# Shaping a nanobody against a phage protein

The target is a phage protein from Pseudomonadaceae, possibly a single domain of it. The site combines a strand, its flanking loops and a helix.

Target sequence: MATVTKITLNGQNHYNFGSECSEADAEGYREWIAQELAENFPGAEIEINEADSTYSVVVEIDDESYYDEARGLKDDVNVFCIDAWDRCPWDWVS

Starting nanobody: EVQLVESGGGLVQPGGSLRLSCAASGFTFIDYAMAWFRQAPGKEREFVAESDSNGFELYGASVVGRFTMSRDDSKNTVYLQMNSLRAEDTAVYYCAAINMSNTSGEMDYWGQGTLVTVSS

In silico complex, binder last:
Amino acid sequence: MATVTKITLNGQNHYNFGSECSEADAEGYREWIAQELAENFPGAEIEINEADSTYSVVVEIDDESYYDEARGLKDDVNVFCIDAWDRCPWDWVS
Amino acid sequence: EVQLVESGGGLVQPGGSLRLSCAASGFTFIDYAMAWFRQAPGKEREFVAESDSNGFELYGASVVGRFTMSRDDSKNTVYLQMNSLRAEDTAVYYCAAINMSNTSGEMDYWGQGTLVTVSS
């Protein structure tokens, strides 16, 4: 049974997040989402990159024997990140 | 007619590098996730890497840190950069495609494969 061993989020900066998002909001989100991912994918290394790059998510797994399972794990990370964006309190700049 | 044409395979020494290419035609490229699989003699085909058009990438543990997949939508081509090659990487490498709406887990299309041999 495969598990997620690393999640890398690229392009995590205020330019990609939108015009209403300040640099301070983006920093808060990066810290918040790193904690959220670590709690929900235990054992996974979490890397959040703010560099000015295209948005992407890289998922690494420990067992590539079954593609269906591997793709399911990638989809789980995808759904989690979408839901997390909507759940984020956006309140660390005050 | 759908075609996936792999290239770049060959003989390489351990520790060496190769870059595989897969040129796709006959379908709307951005609707598909593209993947690499490999099959060593006497073994079942195994997943290597996947890249979809939404920016999601997936790597197996046996290749992480050594292989990097990339995707050029303007050329309908994917690549697999293989570094720090080992004898266990010896296999026929297959390019494959699956429509992102397909939930069956079975690839829609397969290439014919390109052989990579890692030997001193």

Numbering runs sequentially along each chain rather than following an antibody scheme. All structures and binding effects are predicted from modelled interfaces, not measured. Every change is in the binder, and each mutant is compared with the parent sequence, the best design so far.

## 1. G55N/L58W

Problem: In CDR2, G55 forms a backbone hydrogen bond with target V57, while L58 packs against target V59, I61, A70 and K74. Would G55N/L58W be predicted to bind less well than the parent sequence?

Solution: Yes, less well. No reliable pose emerges. Tryptophan may crowd the leucine's niche, though either change could be responsible.

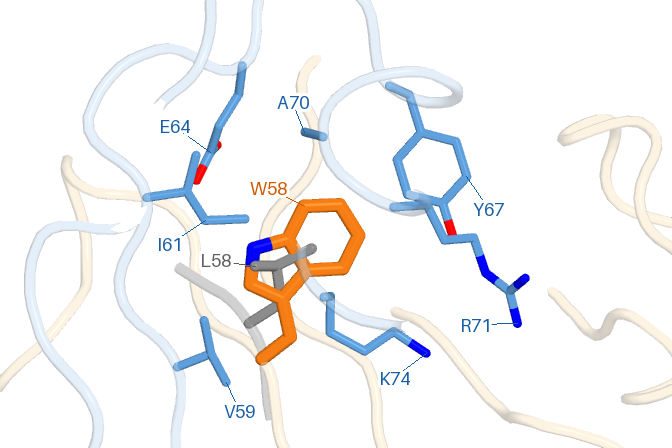
L58W, old side chain gray and new orange, with target V59, I61, A70 and K74 in blue. The close-ups each come from a single predicted structure, whose polar contacts are dashed; some don't hold up in repeat predictions, and the text doesn't count them.

## 2. L58Q/Y59F

Problem: L58's neighbour Y59 touches target V58 and pairs its backbone with target V59 and I61. How does L58Q/Y59F affect predicted recognition?

Solution: Recognition suffers badly, and the pose is uncertain. Phenylalanine retains the backbone groups, so polar glutamine in a greasy niche is the likelier culprit.

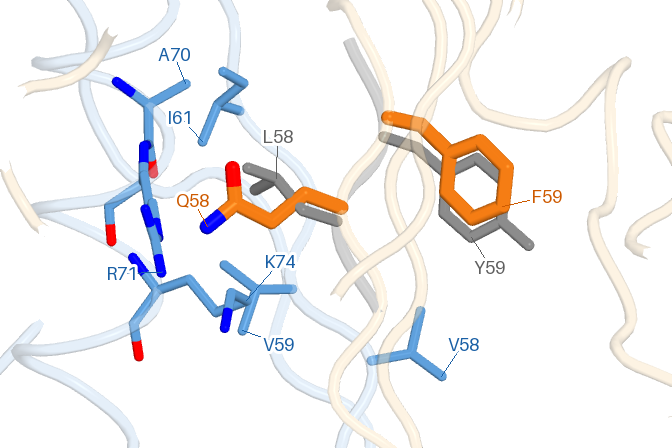
L58Q/Y59F laid onto the parent's pose, near target V58, V59 and I61.

## 3. L58D/M107Y

Problem: L58 sits between the target's strand and helix, and CDR3's M107 touches target Y67. Is L58D/M107Y expected to help binding, or is it a liability?

Solution: It is a serious liability, with no convincing pose. Burying aspartate's charge is probably costly, and tyrosine may contribute.

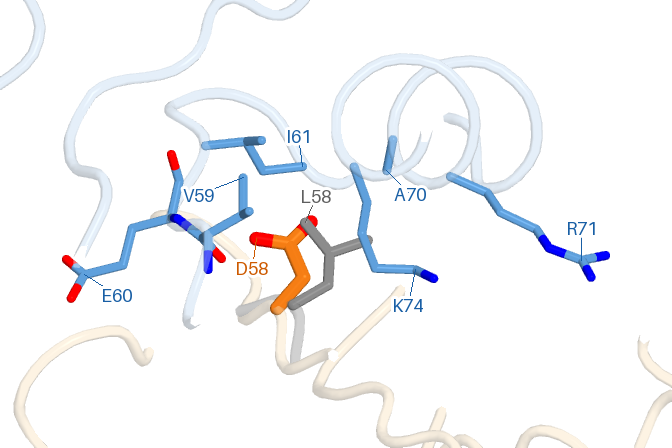
L58D laid onto the parent's pose, near target V59, I61 and A70.

## 4. D52R/F56I

Problem: In CDR2, D52 forms a salt bridge with target K74, and F56 contacts target V57, K74 and N78. Which should bind more tightly in the model, D52R/F56I or the parent sequence?

Solution: The parent, by far. The mutant finds no dependable pose. Arginine may repel the lysine that aspartate attracts; isoleucine's share is unknown.

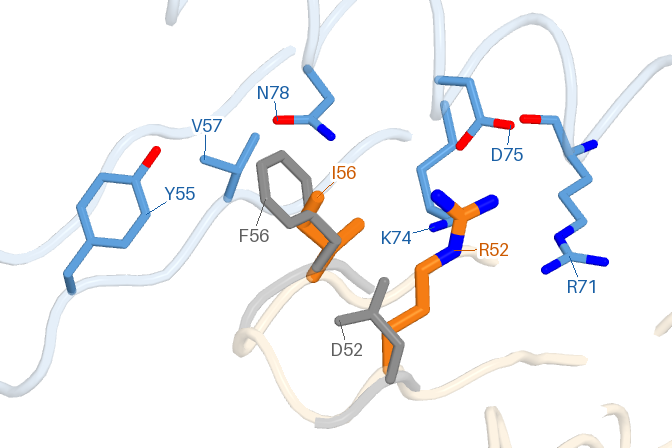
D52R/F56I laid onto the parent's pose, near target V57, K74 and N78.

## 5. I98K/N99R

Problem: In CDR3, I98 rests against target R71, which N99 only grazes. Does I98K/N99R tighten or loosen the modelled complex?

Solution: It loosens it greatly, leaving the pose unresolved. Two added positive charges near an arginine suggest repulsion.

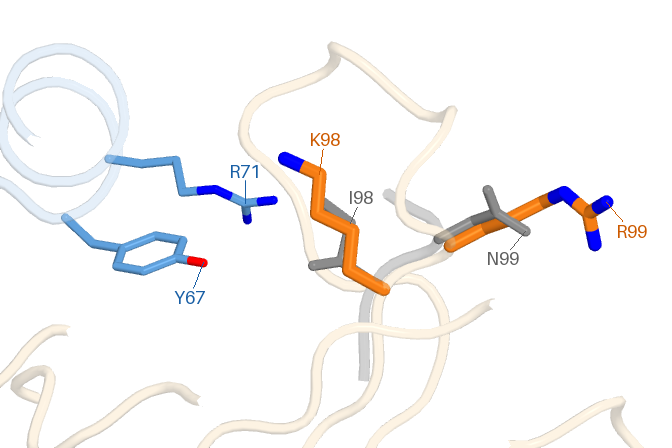
I98K/N99R with target Y67 and R71.

## 6. N54F/G55I

Problem: CDR2's N54 brushes target Y55, and G55 bonds to the backbone of target V57. Would N54F/G55I be expected to bind less well?

Solution: Yes, and its placement is uncertain. Two bulky hydrophobic residues may distort the loop where strand pairing begins.

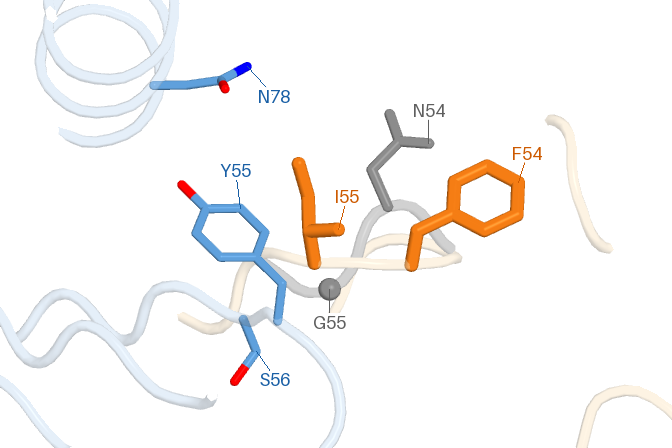
N54F/G55I with target Y55 and S56.

## 7. E50M/F56W

Problem: CDR2's E50 packs against and hydrogen-bonds to target Y67 and forms a salt bridge with target K74, which F56 also touches. What does E50M/F56W do to predicted recognition?

Solution: Recognition suffers greatly, without a trustworthy pose. Methionine cannot replace the acid's polar bonds, and tryptophan may be too large.

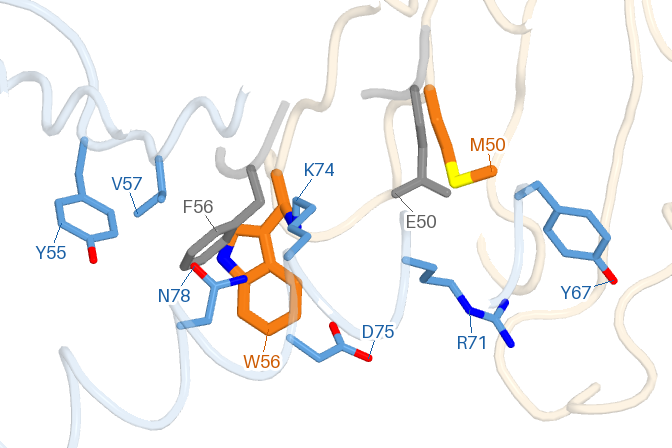
E50M/F56W with target V57, Y67, K74 and N78.

## 8. F56V

Problem: F56 lies against target V57, K74 and N78. Does F56V improve predicted binding, or hinder it?

Solution: It improves binding in the model, so this mutant becomes the parent sequence. Valine keeps all three partners, although binder D52 now approaches the like-charged target D75. The contacts leave the gain unexplained; perhaps a compact, strand-favoring residue fits more easily.

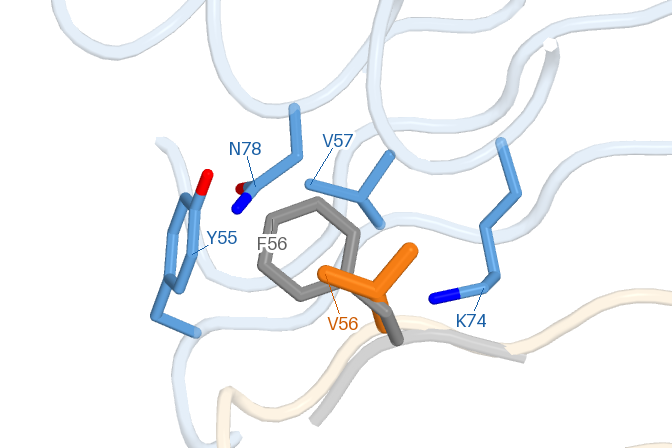
F56V with target V57, K74 and N78.

## 9. D52W/M100D

Problem: D52 lies between target K74 and D75, while CDR3's M100 skims target R71. Which is predicted to bind more tightly, D52W/M100D or the parent sequence?

Solution: The parent, by a wide margin. No reliable pose appears. Trading a salt bridge for a bulky ring plausibly hurts, though D100 may also matter.

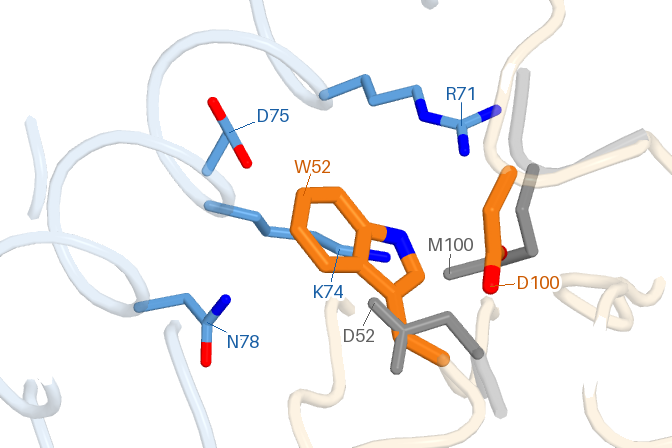
D52W/M100D with target R71, K74 and D75.

## 10. I98Q/M107F

Problem: I98 contacts target R71, and M107 contacts target Y67. In the model, does I98Q/M107F tighten or loosen the complex?

Solution: It loosens it considerably. Q98 hydrogen-bonds to target R71 and F107 meets target Y67, but binder E50 stops packing on that tyrosine and binder N102 loses its backbone bond to the arginine. These losses may outweigh the gains, which include extra helix contacts for binder L58.

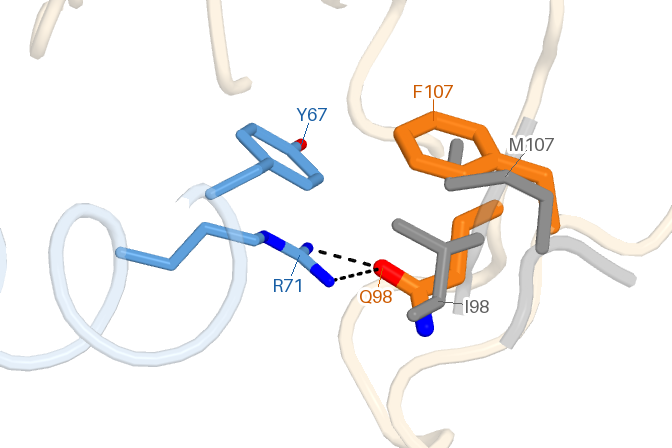
I98Q/M107F with target Y67 and R71.

## 11. L58F

Problem: L58 nestles among target V59, I61, A70 and K74. Would L58F be predicted to bind less well?

Solution: Yes, far less well. The ring keeps those partners and reaches target Y67, but binder E50 no longer packs against that tyrosine, nor binder V56 against target V57. The extra bulk seems to displace its neighbours.

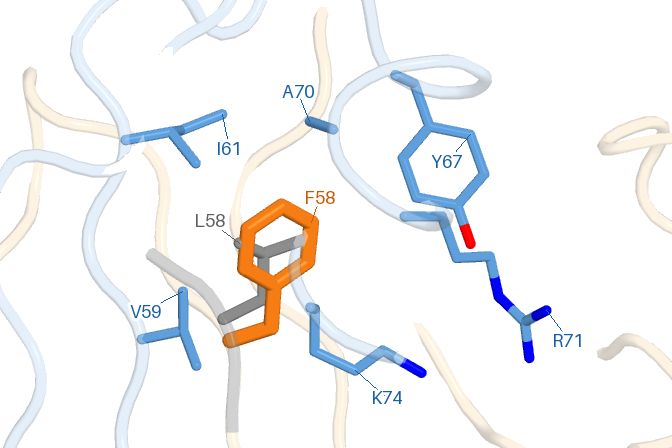
L58F with target V59, I61, Y67, A70 and K74.

## 12. A33Q/E50Y

Problem: CDR1's A33 makes no lasting contact, while E50 engages target Y67 and now forms salt bridges with target R71 and K74. How does A33Q/E50Y affect modelled recognition?

Solution: Recognition suffers severely, and the pose is uncertain. As in mutant 7, removing the acid probably matters, though neither mutant tests that alone.

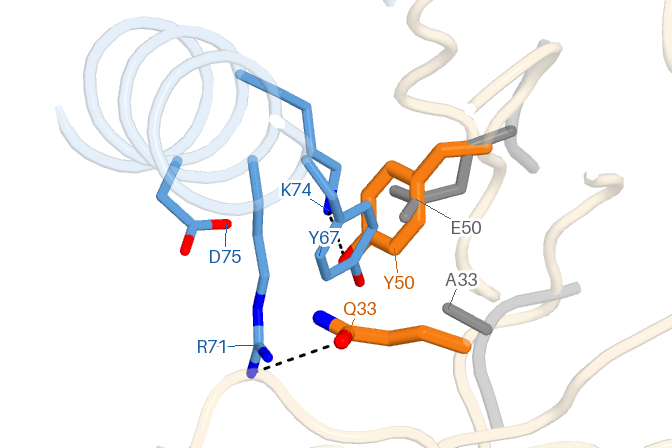
A33Q/E50Y with target Y67, R71 and K74.

## 13. G55R/L58F

Problem: G55 holds target V57 through its backbone, and L58 fills the niche beside the helix. Is G55R/L58F a predicted benefit or a liability?

Solution: A major liability. R55 keeps the backbone bond and touches target T54 and S56, while F58 spreads to target Y67 and R71. Since L58F fares badly alone, arginine need not be at fault.

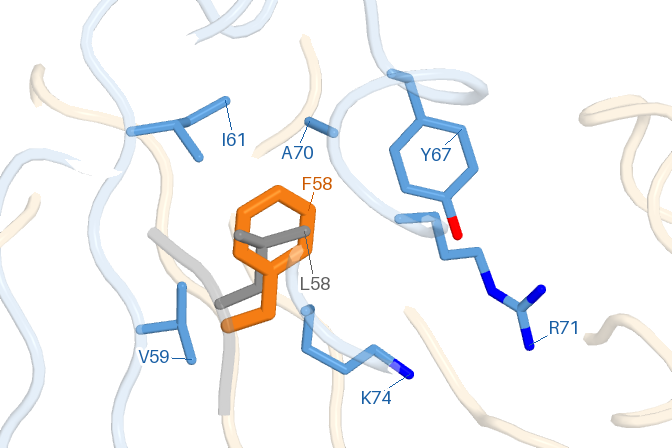
L58F with target V59, I61, Y67 and R71.

## 14. E57L/M107L

Problem: CDR2's E57 pairs its backbone with target V57 and V59 and lies against target V58; M107 touches target Y67. Which is expected to bind more tightly, E57L/M107L or the parent sequence?

Solution: The mutant, which becomes the new parent. Both leucines preserve the old contacts. Leucine may suit target V58 better than a charged glutamate does, but the credit cannot be divided between the changes.

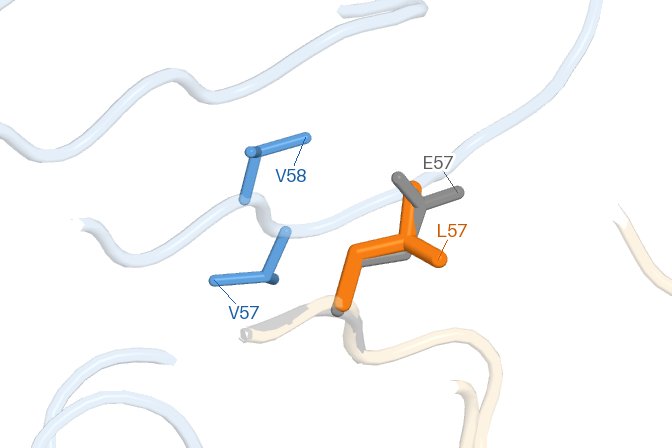
E57L with target V57 and V58.

## 15. L58F/N99D

Problem: L58 occupies its niche by target V59 and I61, and N99 lightly touches target R71. Does L58F/N99D tighten or loosen the computed complex?

Solution: It loosens it sharply. D99 finds no steady partner, and F58 gains target Y67 and R71 but loses target V59. Binder D52 also loses its salt bridge, and binder V56 its contact with target V57, again suggesting crowding.

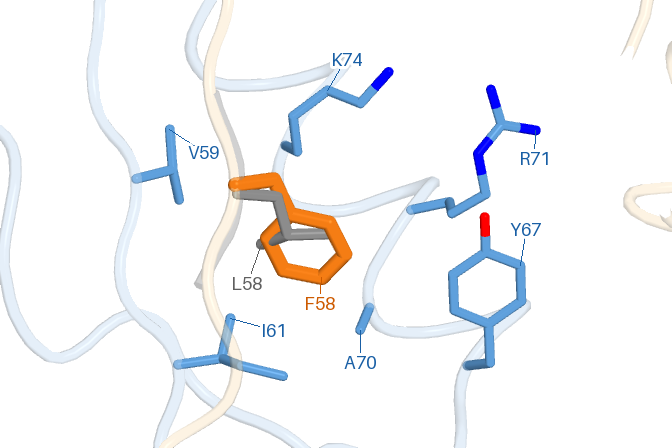
L58F with target I61, Y67, R71 and K74.

## 16. G55N/N99H

Problem: G55 offers target V57 only a backbone bond, and N99 sits at the fringe of target R71. Would G55N/N99H be predicted to bind less well?

Solution: No, better, and it becomes the parent sequence. N55 keeps the bond and adds packing against target S56, while H99 remains peripheral. That packing may explain the gain, though neither change is isolated. It also casts suspicion on L58W in mutant 1.

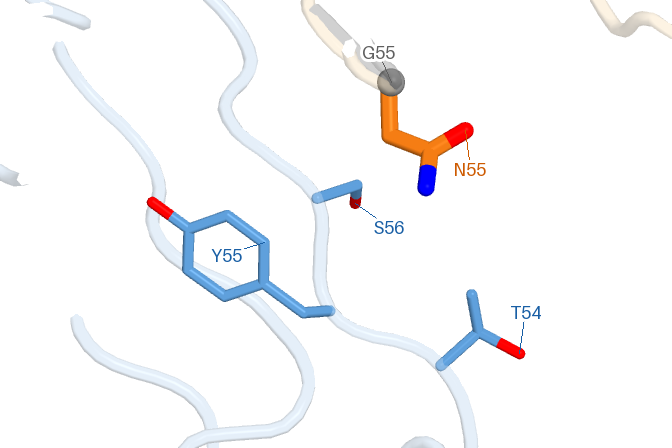
G55N with target T54, Y55 and S56.

## 17. I98D

Problem: I98 now packs against both target Y67 and R71. What does I98D do to predicted recognition?

Solution: Recognition suffers. Aspartate forms a salt bridge with target R71 but gives up the packing, which is apparently worth more here.

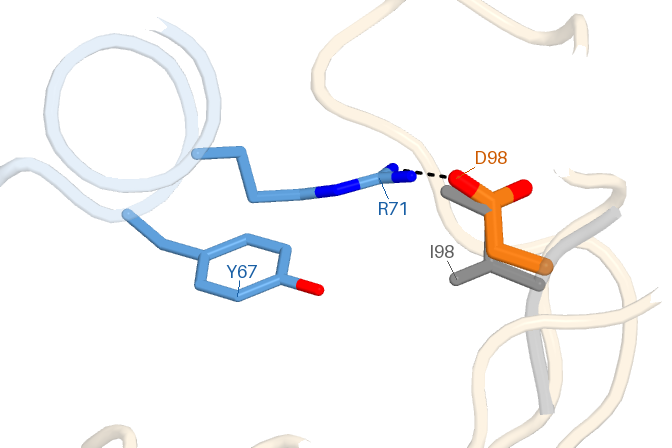
I98D with target Y67 and R71.

## What this target wants

The best design is mutant 16, carrying G55N/F56V/E57L/N99H/M107L. Its modelled interface is confident, and it is predicted to bind far better than the start.

Final sequence: EVQLVESGGGLVQPGGSLRLSCAASGFTFIDYAMAWFRQAPGKEREFVAESDSNNVLLYGASVVGRFTMSRDDSKNTVYLQMNSLRAEDTAVYYCAAIHMSNTSGELDYWGQGTLVTVSS

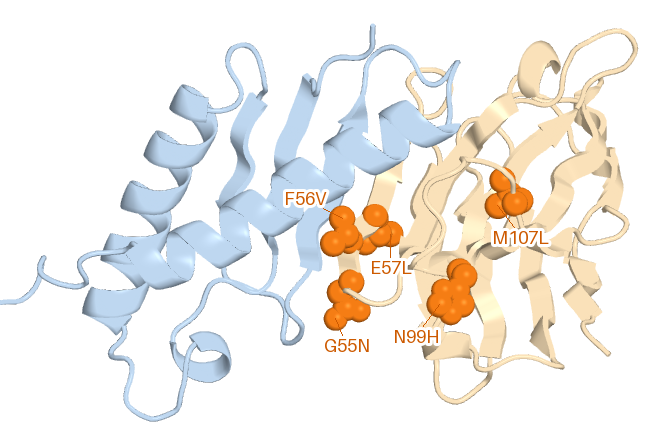
The final complex, target pale blue and binder pale orange, with changed side chains as orange spheres.

The predictions favor a CDR2 whose N55, L57 and Y59 pair their backbones with the target's strand, alongside compact valine at binder position 56 and leucine at 58. They favor acids at binder positions 50 and 52, facing the target's basic R71 and K74. Around target Y67, they keep hydrophobic packing from the binder's I98, L107 and framework F37 and F47.

They argue against phenylalanine at binder position 58 and aspartate at 98. On the weaker evidence of paired changes, they also discourage tryptophan or polar residues at 58, aromatic rings at 107, removing either acid, and adding positive charge near target R71.